# A minibinder against a Caulobacteraceae 2OG-Fe(II) oxygenase

The starting design was a 63-residue minibinder that lay against a 2OG-Fe(II) oxygenase from Caulobacteraceae by way of a helix, a strand and an acidic C-terminal tail. All structures and binding outcomes described here were computed, not measured.

Target sequence: MPGRFSFPVSSMPQSAPKQDPLSLDPSLTPKAWREAFAASGRLHVPGILTADSAARLHAALTIDTPWSGVVGVEKKLWTLPLDGPGALSQADDAALDRQVAEETRAGFGFRFDNFRVSDEVEAGRREGRLLEAAYDLINGEAFLGFVRDLTGDERPEYCDCQATRYRPGHFLTEHDDHADGKNRLYAYVLNLTPQWRSDWGGLLLFLDGDGHVAEGYTPSFNALNIFRVPQKHAVSYVTPHAAVPRLSLTGWIRTRG

Starting binder sequence: GVTTYLLEKKNGKLRITMLATDDDDIDDDDQKGVMRFLTKLLESRSIGSRVIIKIEDIDDDPY

Modelled complex:
Amino acid sequence: MPGRFSFPVSSMPQSAPKQDPLSLDPSLTPKAWREAFAASGRLHVPGILTADSAARLHAALTIDTPWSGVVGVEKKLWTLPLDGPGALSQADDAALDRQVAEETRAGFGFRFDNFRVSDEVEAGRREGRLLEAAYDLINGEAFLGFVRDLTGDERPEYCDCQATRYRPGHFLTEHDDHADGKNRLYAYVLNLTPQWRSDWGGLLLFLDGDGHVAEGYTPSFNALNIFRVPQKHAVSYVTPHAAVPRLSLTGWIRTRG
Amino acid sequence: GVTTYLLEKKNGKLRITMLATDDDDIDDDDQKGVMRFLTKLLESRSIGSRVIIKIEDIDDDPY
């Protein structure tokens, strides 16, 4: 380090902000990936955020997220508190998991935890959470421009955003995200669990018309999974030996028409 | 619509109370399915348990 001098300049205001904005990694080259995306309508993009943004979002998902338990059975969404009055005990949570598995043998269903960030922000309820800044990033020109460059599609205009947490025993059965009139162009999963092993399950599986698993994405830390809607997919069962929960931000990339 | 239930298990009795709803009209077959699921969940719980559950249709919203 010879030949370099610098002085610390002592001009600290006592309330100076310390927090950098959340941001995509500046090295991303989505136009270069357009052919890969076009080939199957899906892509796994490692290193989507700056390392600092990914680390801060992981921390927020572990300590500053008001998780609810959610169940999908028979076209109903069941929301259950995980703490406070009326919350499930650990034993009751295990019984719920068994019941949901039984109820979904013949059809669509799911079991995971969520926090619907976009619902809160769009209702005017901001609590100062970092996840609200993630909502702003996903709905900002950096992310939407990235999607437009990756897909060659100029239609993306806004995104839904929820935090999701899959614990051992959690799953999402096959479905294609199709919903008439909702203008769901693409789906995204931003993976925020460090050091996930593929044998823990929680894989995003893409299925052919005969049920064959055509491709699977491990929810690798700081990787974006993005895919065209409709496309048949599932989240595989998270095994009992998964050492940590699978943490993600997910949503649909949409147009207003 | 959203409907909120309180589930209680006391003295060998199961109680399901509708706390709130913003649903104008509930289909009878839907209600039977909901009550079957809630009853089965409550039967598996510890005595003295109280659980609050919100229920809504799975429609086009993200989850």

The binder's third strand ran alongside a strand of the target, with backbone hydrogen bonds from K54 and E56 to target T79 and L77. Its helix covered target W78 with V34, F37 and L38, and formed salt bridges to target K76, E74 and E102. The tail extended toward target R116 and R184, ending with Y63 among target F108, F110 and F112.

Each step made one or two substitutions in the parent sequence, meaning the best design up to that point, and was judged against it.

## The tail and the start of the strand

Step 1 combined R50→Q in the strand with D60→E in the tail. R50 had only grazed target G86 and A87, whereas D60 had rested against target A179 and K182 and made a backbone hydrogen bond to R184. Predicted binding was far weaker, and the pair was dropped. The variant could not be placed reliably on the target, so its contacts offered no explanation, and neither substitution could be blamed alone.

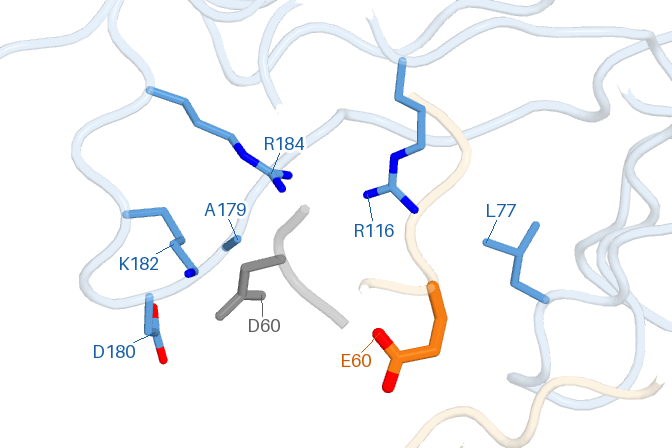
D60→E laid onto the parent's pose near target A179, K182 and R184, with the old side chain gray, the new one orange and target residues blue. Here and below, any dashes link polar atoms that lie close in one sampled model; the text goes by what most predictions agree on, which may be fewer bonds.

Step 2 made I58→E and P62→K. I58 had lain against target G72, K75, K76 and L77, and P62 had made a backbone hydrogen bond to target R116. Predicted affinity hardly moved, and the parent sequence stayed. E58 kept the backbone bond to target K75 and reached F108 but left G72 and L77, while K62 touched target L77 and R116 and paired with D119. Binder R36 also gained a salt bridge to target E103. The new ion pairs may have been worth little, or may have offset lost hydrophobic contact.

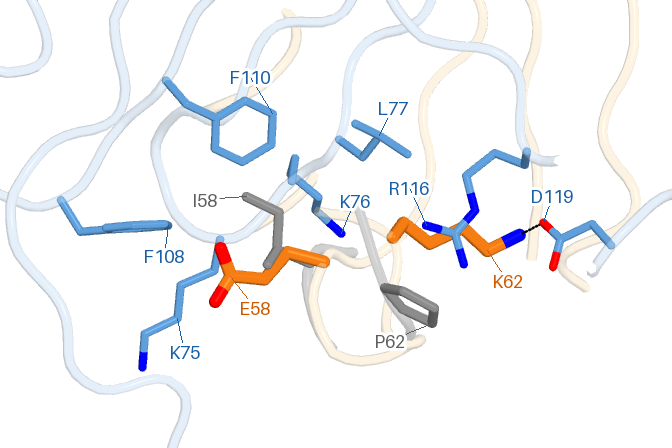
I58→E and P62→K with target K75, K76, L77, F108, R116 and D119.

In step 3, D59→E lengthened a tail residue that had no lasting contact with the target. The variant was predicted to bind about as well and was not kept. E59 merely brushed target K182, as might be expected of an exposed acid. Elsewhere, binder F37 gained target L96, and P62 lost its bond to target R116.

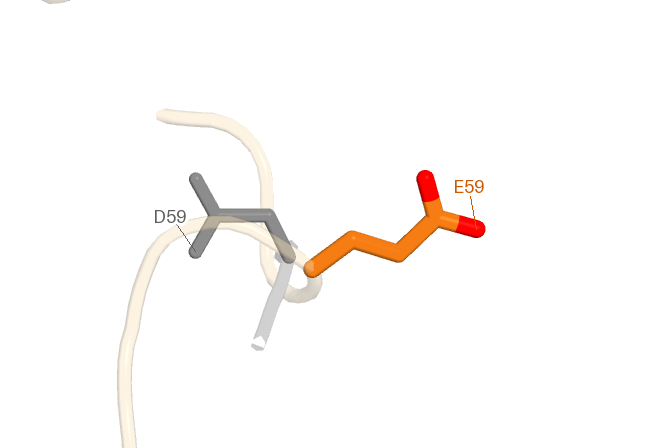
D59→E, with no target residue near enough to be drawn.

## Along the paired strand

Step 4, I55→Y, put an aromatic ring where isoleucine had leaned on target K76 and W78. Predicted binding was essentially unchanged, so isoleucine remained. Tyrosine met the same partners, and the helix added contacts from V34 to target K76 and from F37 to target V71, while P62 lost its bond to target R116. The site apparently had room for a ring without rewarding it.

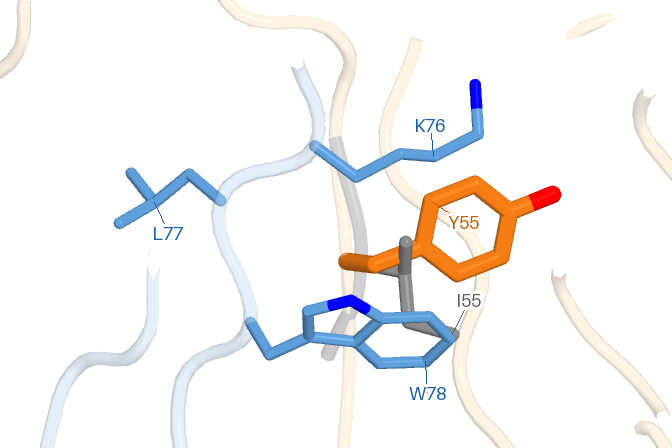
I55→Y beside target K76, L77 and W78.

Step 5 made I52→V at a residue that touched target G86 and shared a backbone hydrogen bond with it. This left predicted affinity level and the parent sequence in place. Valine preserved both interactions, which suggested that the extra carbon of isoleucine mattered little. In the tail, the backbone bond of P62 moved from target R116 to Q162.

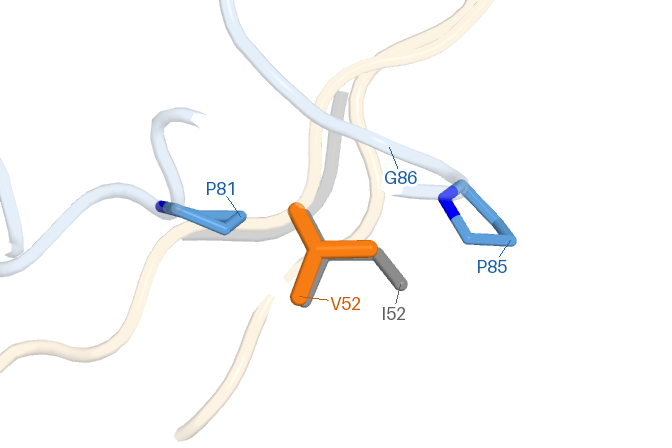
I52→V beside target P81, P85 and G86.

Step 6, I55→V, shortened the side chain lying against target K76 and W78. The substitution was predicted to strengthen binding and entered the parent sequence. Valine kept both partners, and the only other difference was loss of the bond from P62 to target R116, so the contacts did not explain the gain. A compact β-branched residue may simply have fitted the paired strands more comfortably.

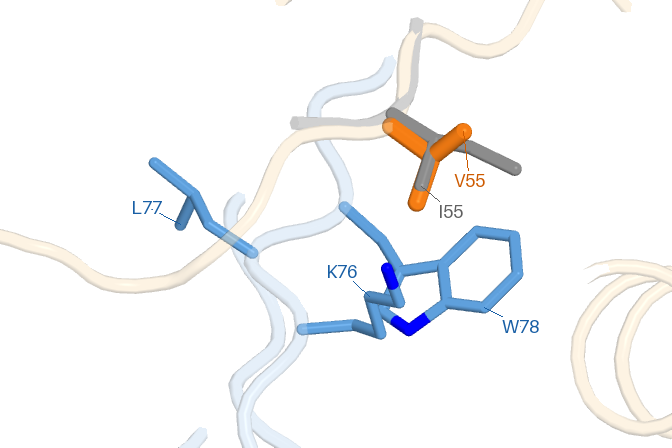
I55→V beside target K76, L77 and W78.

## The loops at either end of the strand

Step 7 joined I58→L with P62→D. In the parent sequence, I58 touched target K75, K76, L77 and F110, while P62 only skimmed target F110 and W252. Predicted affinity rose, and both substitutions were carried forward. L58 added target F108 to its neighbors, and D62 lay on target L77 and formed a salt bridge with R116.

The intervening tail residues also engaged: D59 paired with target K182, and D60 and D61 made backbone hydrogen bonds to target R184 and R116, respectively. Better hydrophobic fit, release of the proline's constraint or another acid beside a basic surface could each have helped, but the two substitutions were never separated.

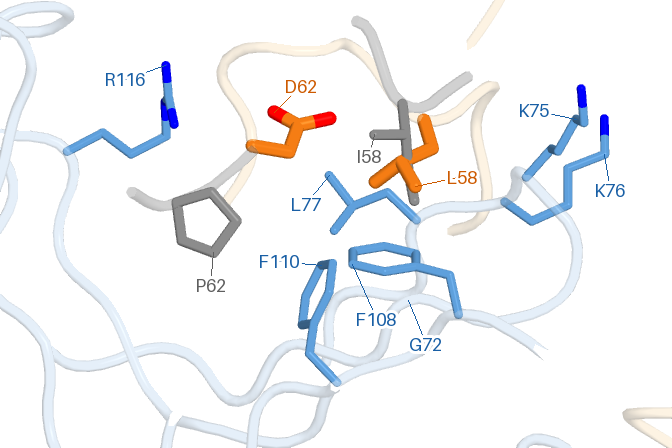
I58→L and P62→D with target K75, L77, F108, F110 and R116.

Step 8 made I53→V, trimming a strand residue that sat against target W78 and L80. Predicted binding held steady, and the change was not adopted. Valine retained L80 but lost W78, while binder D30 and I52 gained contact with target K76 and P81, respectively. These small shifts may have balanced out.

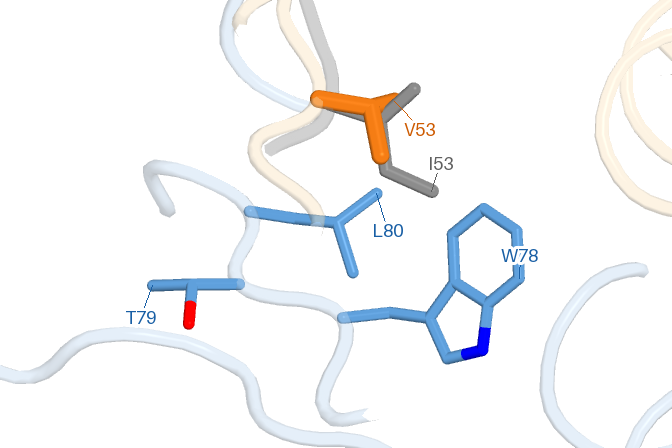
I53→V beside target W78, T79 and L80.

In step 9, I47→E placed a charge in the loop before the strand, where isoleucine had no persistent partner on the target. The variant was predicted to bind neither better nor worse and was set aside. Glutamate found no partner either, which probably explained the indifference, although nearby binder R45 gained a hydrogen bond to the backbone of target D92.

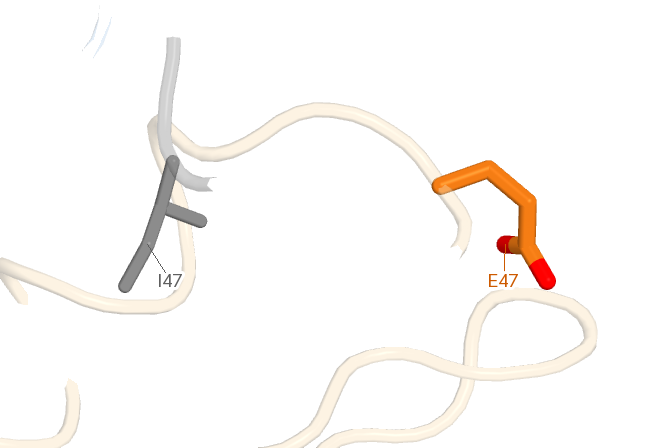
I47→E, with the old binder laid onto the new pose and no target residue close enough to draw.

Step 10 removed two tail charges through D60→N and D62→I. D60 had touched target A179 and made a backbone bond to R184, and D62 had touched target L77 and paired with R116. There was no clear change in predicted affinity, and both aspartates stayed. N60 kept the backbone bond but lost A179. I62 exchanged the salt bridge for contact with target L77, F110 and R116 and a backbone bond to Q162. Nonpolar contact may have compensated for charge, so an acid at position 62 did not appear essential.

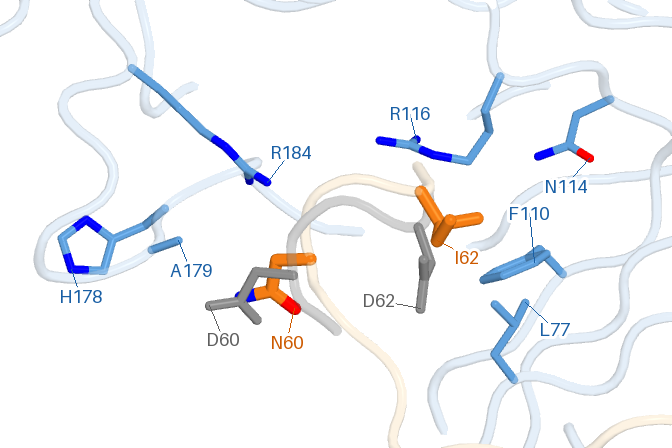
D60→N and D62→I with target L77, F110, R116, A179 and R184.

Step 11 made R45→L in the loop following the helix. The arginine had formed a salt bridge with target D92 in the starting design, but had no stable contact in the current parent sequence. Leucine was predicted to boost binding and was retained. It settled against target D92, while binder S46 gained a hydrogen bond to that same aspartate and I52 reached target P81. Since leucine cannot pair with an acid, the benefit plausibly came from seating the loop better.

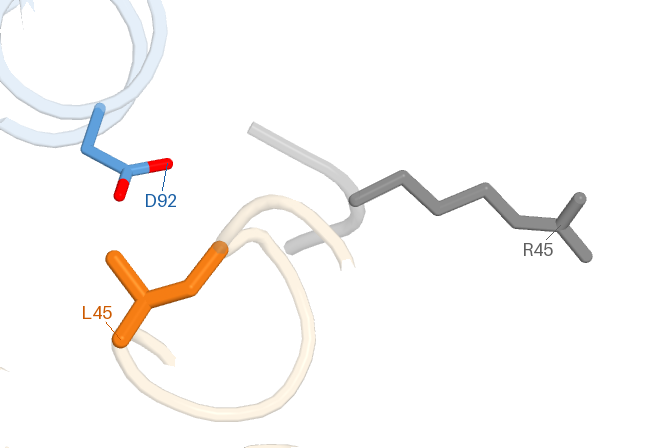
R45→L beside target D92, with the old binder laid onto the new pose.

## Side chains across the strand and its flanks

Step 12, D60→M, replaced the tail acid that rested on target A179 and made a backbone bond to R184. Predicted binding was much the same, and aspartate was kept. Methionine preserved both interactions and also touched target D177. As with asparagine, the backbone bond survived a change of side chain, suggesting that the charge was dispensable. Glutamate remained in doubt, having appeared only together with R50→Q.

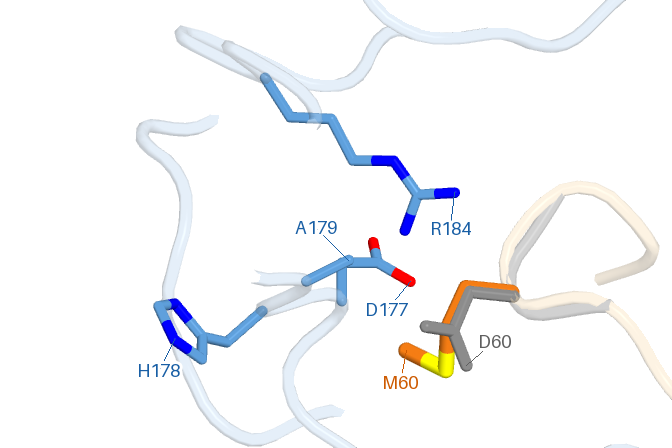
D60→M with target D177, H178, A179 and R184.

Step 13 made V55→A, cutting back the side chain that met target K76 and W78. Predicted affinity neither rose nor fell appreciably, and valine stayed. Alanine still touched W78 but no longer K76, and binder K54 lost its close contact with target T79. Bulk seemed unnecessary here, though shrinking beyond valine brought no further benefit.

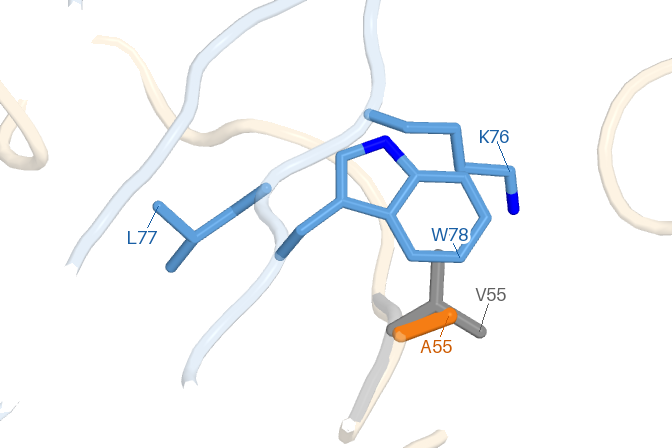
V55→A beside target K76, L77 and W78.

Step 14 repeated I53→V, now in the parent sequence carrying L45, where I53 still lay on target W78 and L80. The variant was predicted to bind about equally well and was not taken forward. This time valine held both contacts. Either β-branched residue appeared adequate, whether or not it reached W78.

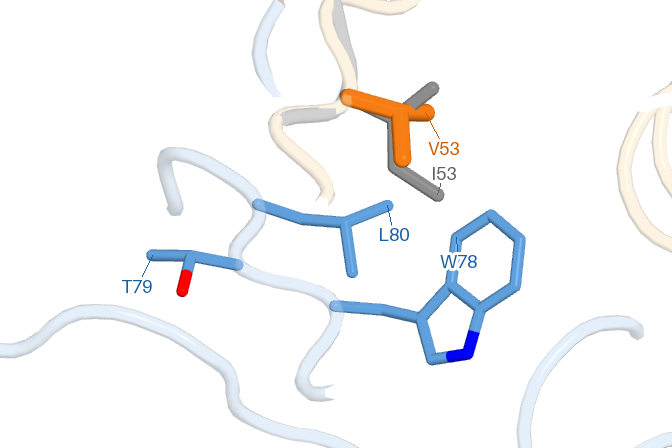
I53→V with target W78, T79 and L80.

Step 15 paired L45→N with L58→Y. L45 had rested on target D92, and L58 had nestled among target K75, K76, L77, F108 and F110. Predicted affinity fell sharply, and both leucines were retained. N45 still touched D92, and Y58 kept the backbone bond to K75 and every neighbor except F110. These modest differences did not account for so large a fall. The ring may have fitted poorly, or asparagine may have unsettled the loop, but neither was tested alone.

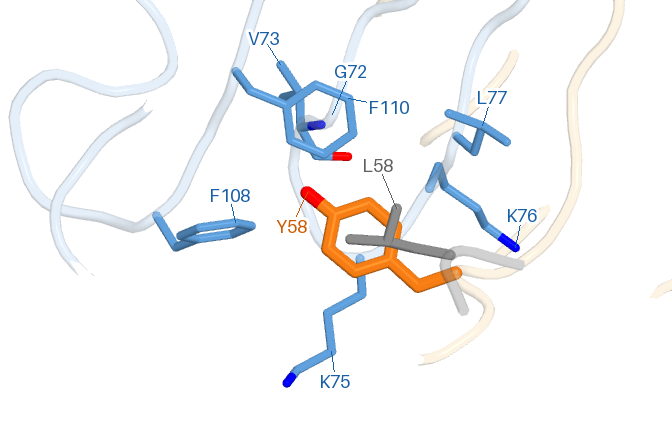
L58→Y among target K75, K76, L77, F108 and F110.

## The interface as a whole

The best design was the one reached in step 11. It carried R45→L, I55→V, I58→L and P62→D, and was predicted to bind far better than the starting design, with a confidently modelled interface.

Final binder sequence: GVTTYLLEKKNGKLRITMLATDDDDIDDDDQKGVMRFLTKLLESLSIGSRVIIKVEDLDDDDY

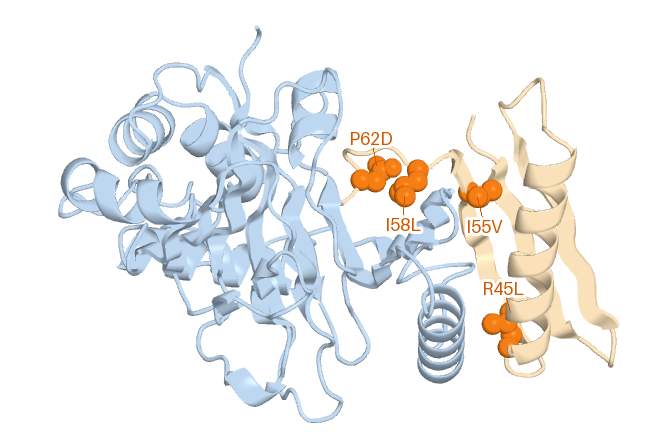
The final complex, with the target pale blue, the binder pale orange and the side chains that differ from the start as orange spheres.

The predictions favored a binder whose backbone at positions 52, 54, 56 and 58 paired with target G86, T79, L77 and K75. Hydrophobic V34, F37, L38, I53 and V55 surrounded target W78, while D30, R36, K40 and D57 supplied complementary charges nearby. The helix was never varied, so its role was inferred from contacts alone.

Among the varied positions, the predictions favored leucine at 45, a small nonpolar residue at 55, and leucine at 58 together with aspartate at 62. The preferred tail set its acids against target R116, K182, R184 and R254 and placed Y63 among the target's phenylalanines, although neutral residues were tolerated at 60 and 62. Extra bulk at 55 and the changes at 47, 52, 53 and 59 offered no predicted advantage. The combinations to avoid were R50→Q with D60→E, and L45→N with L58→Y.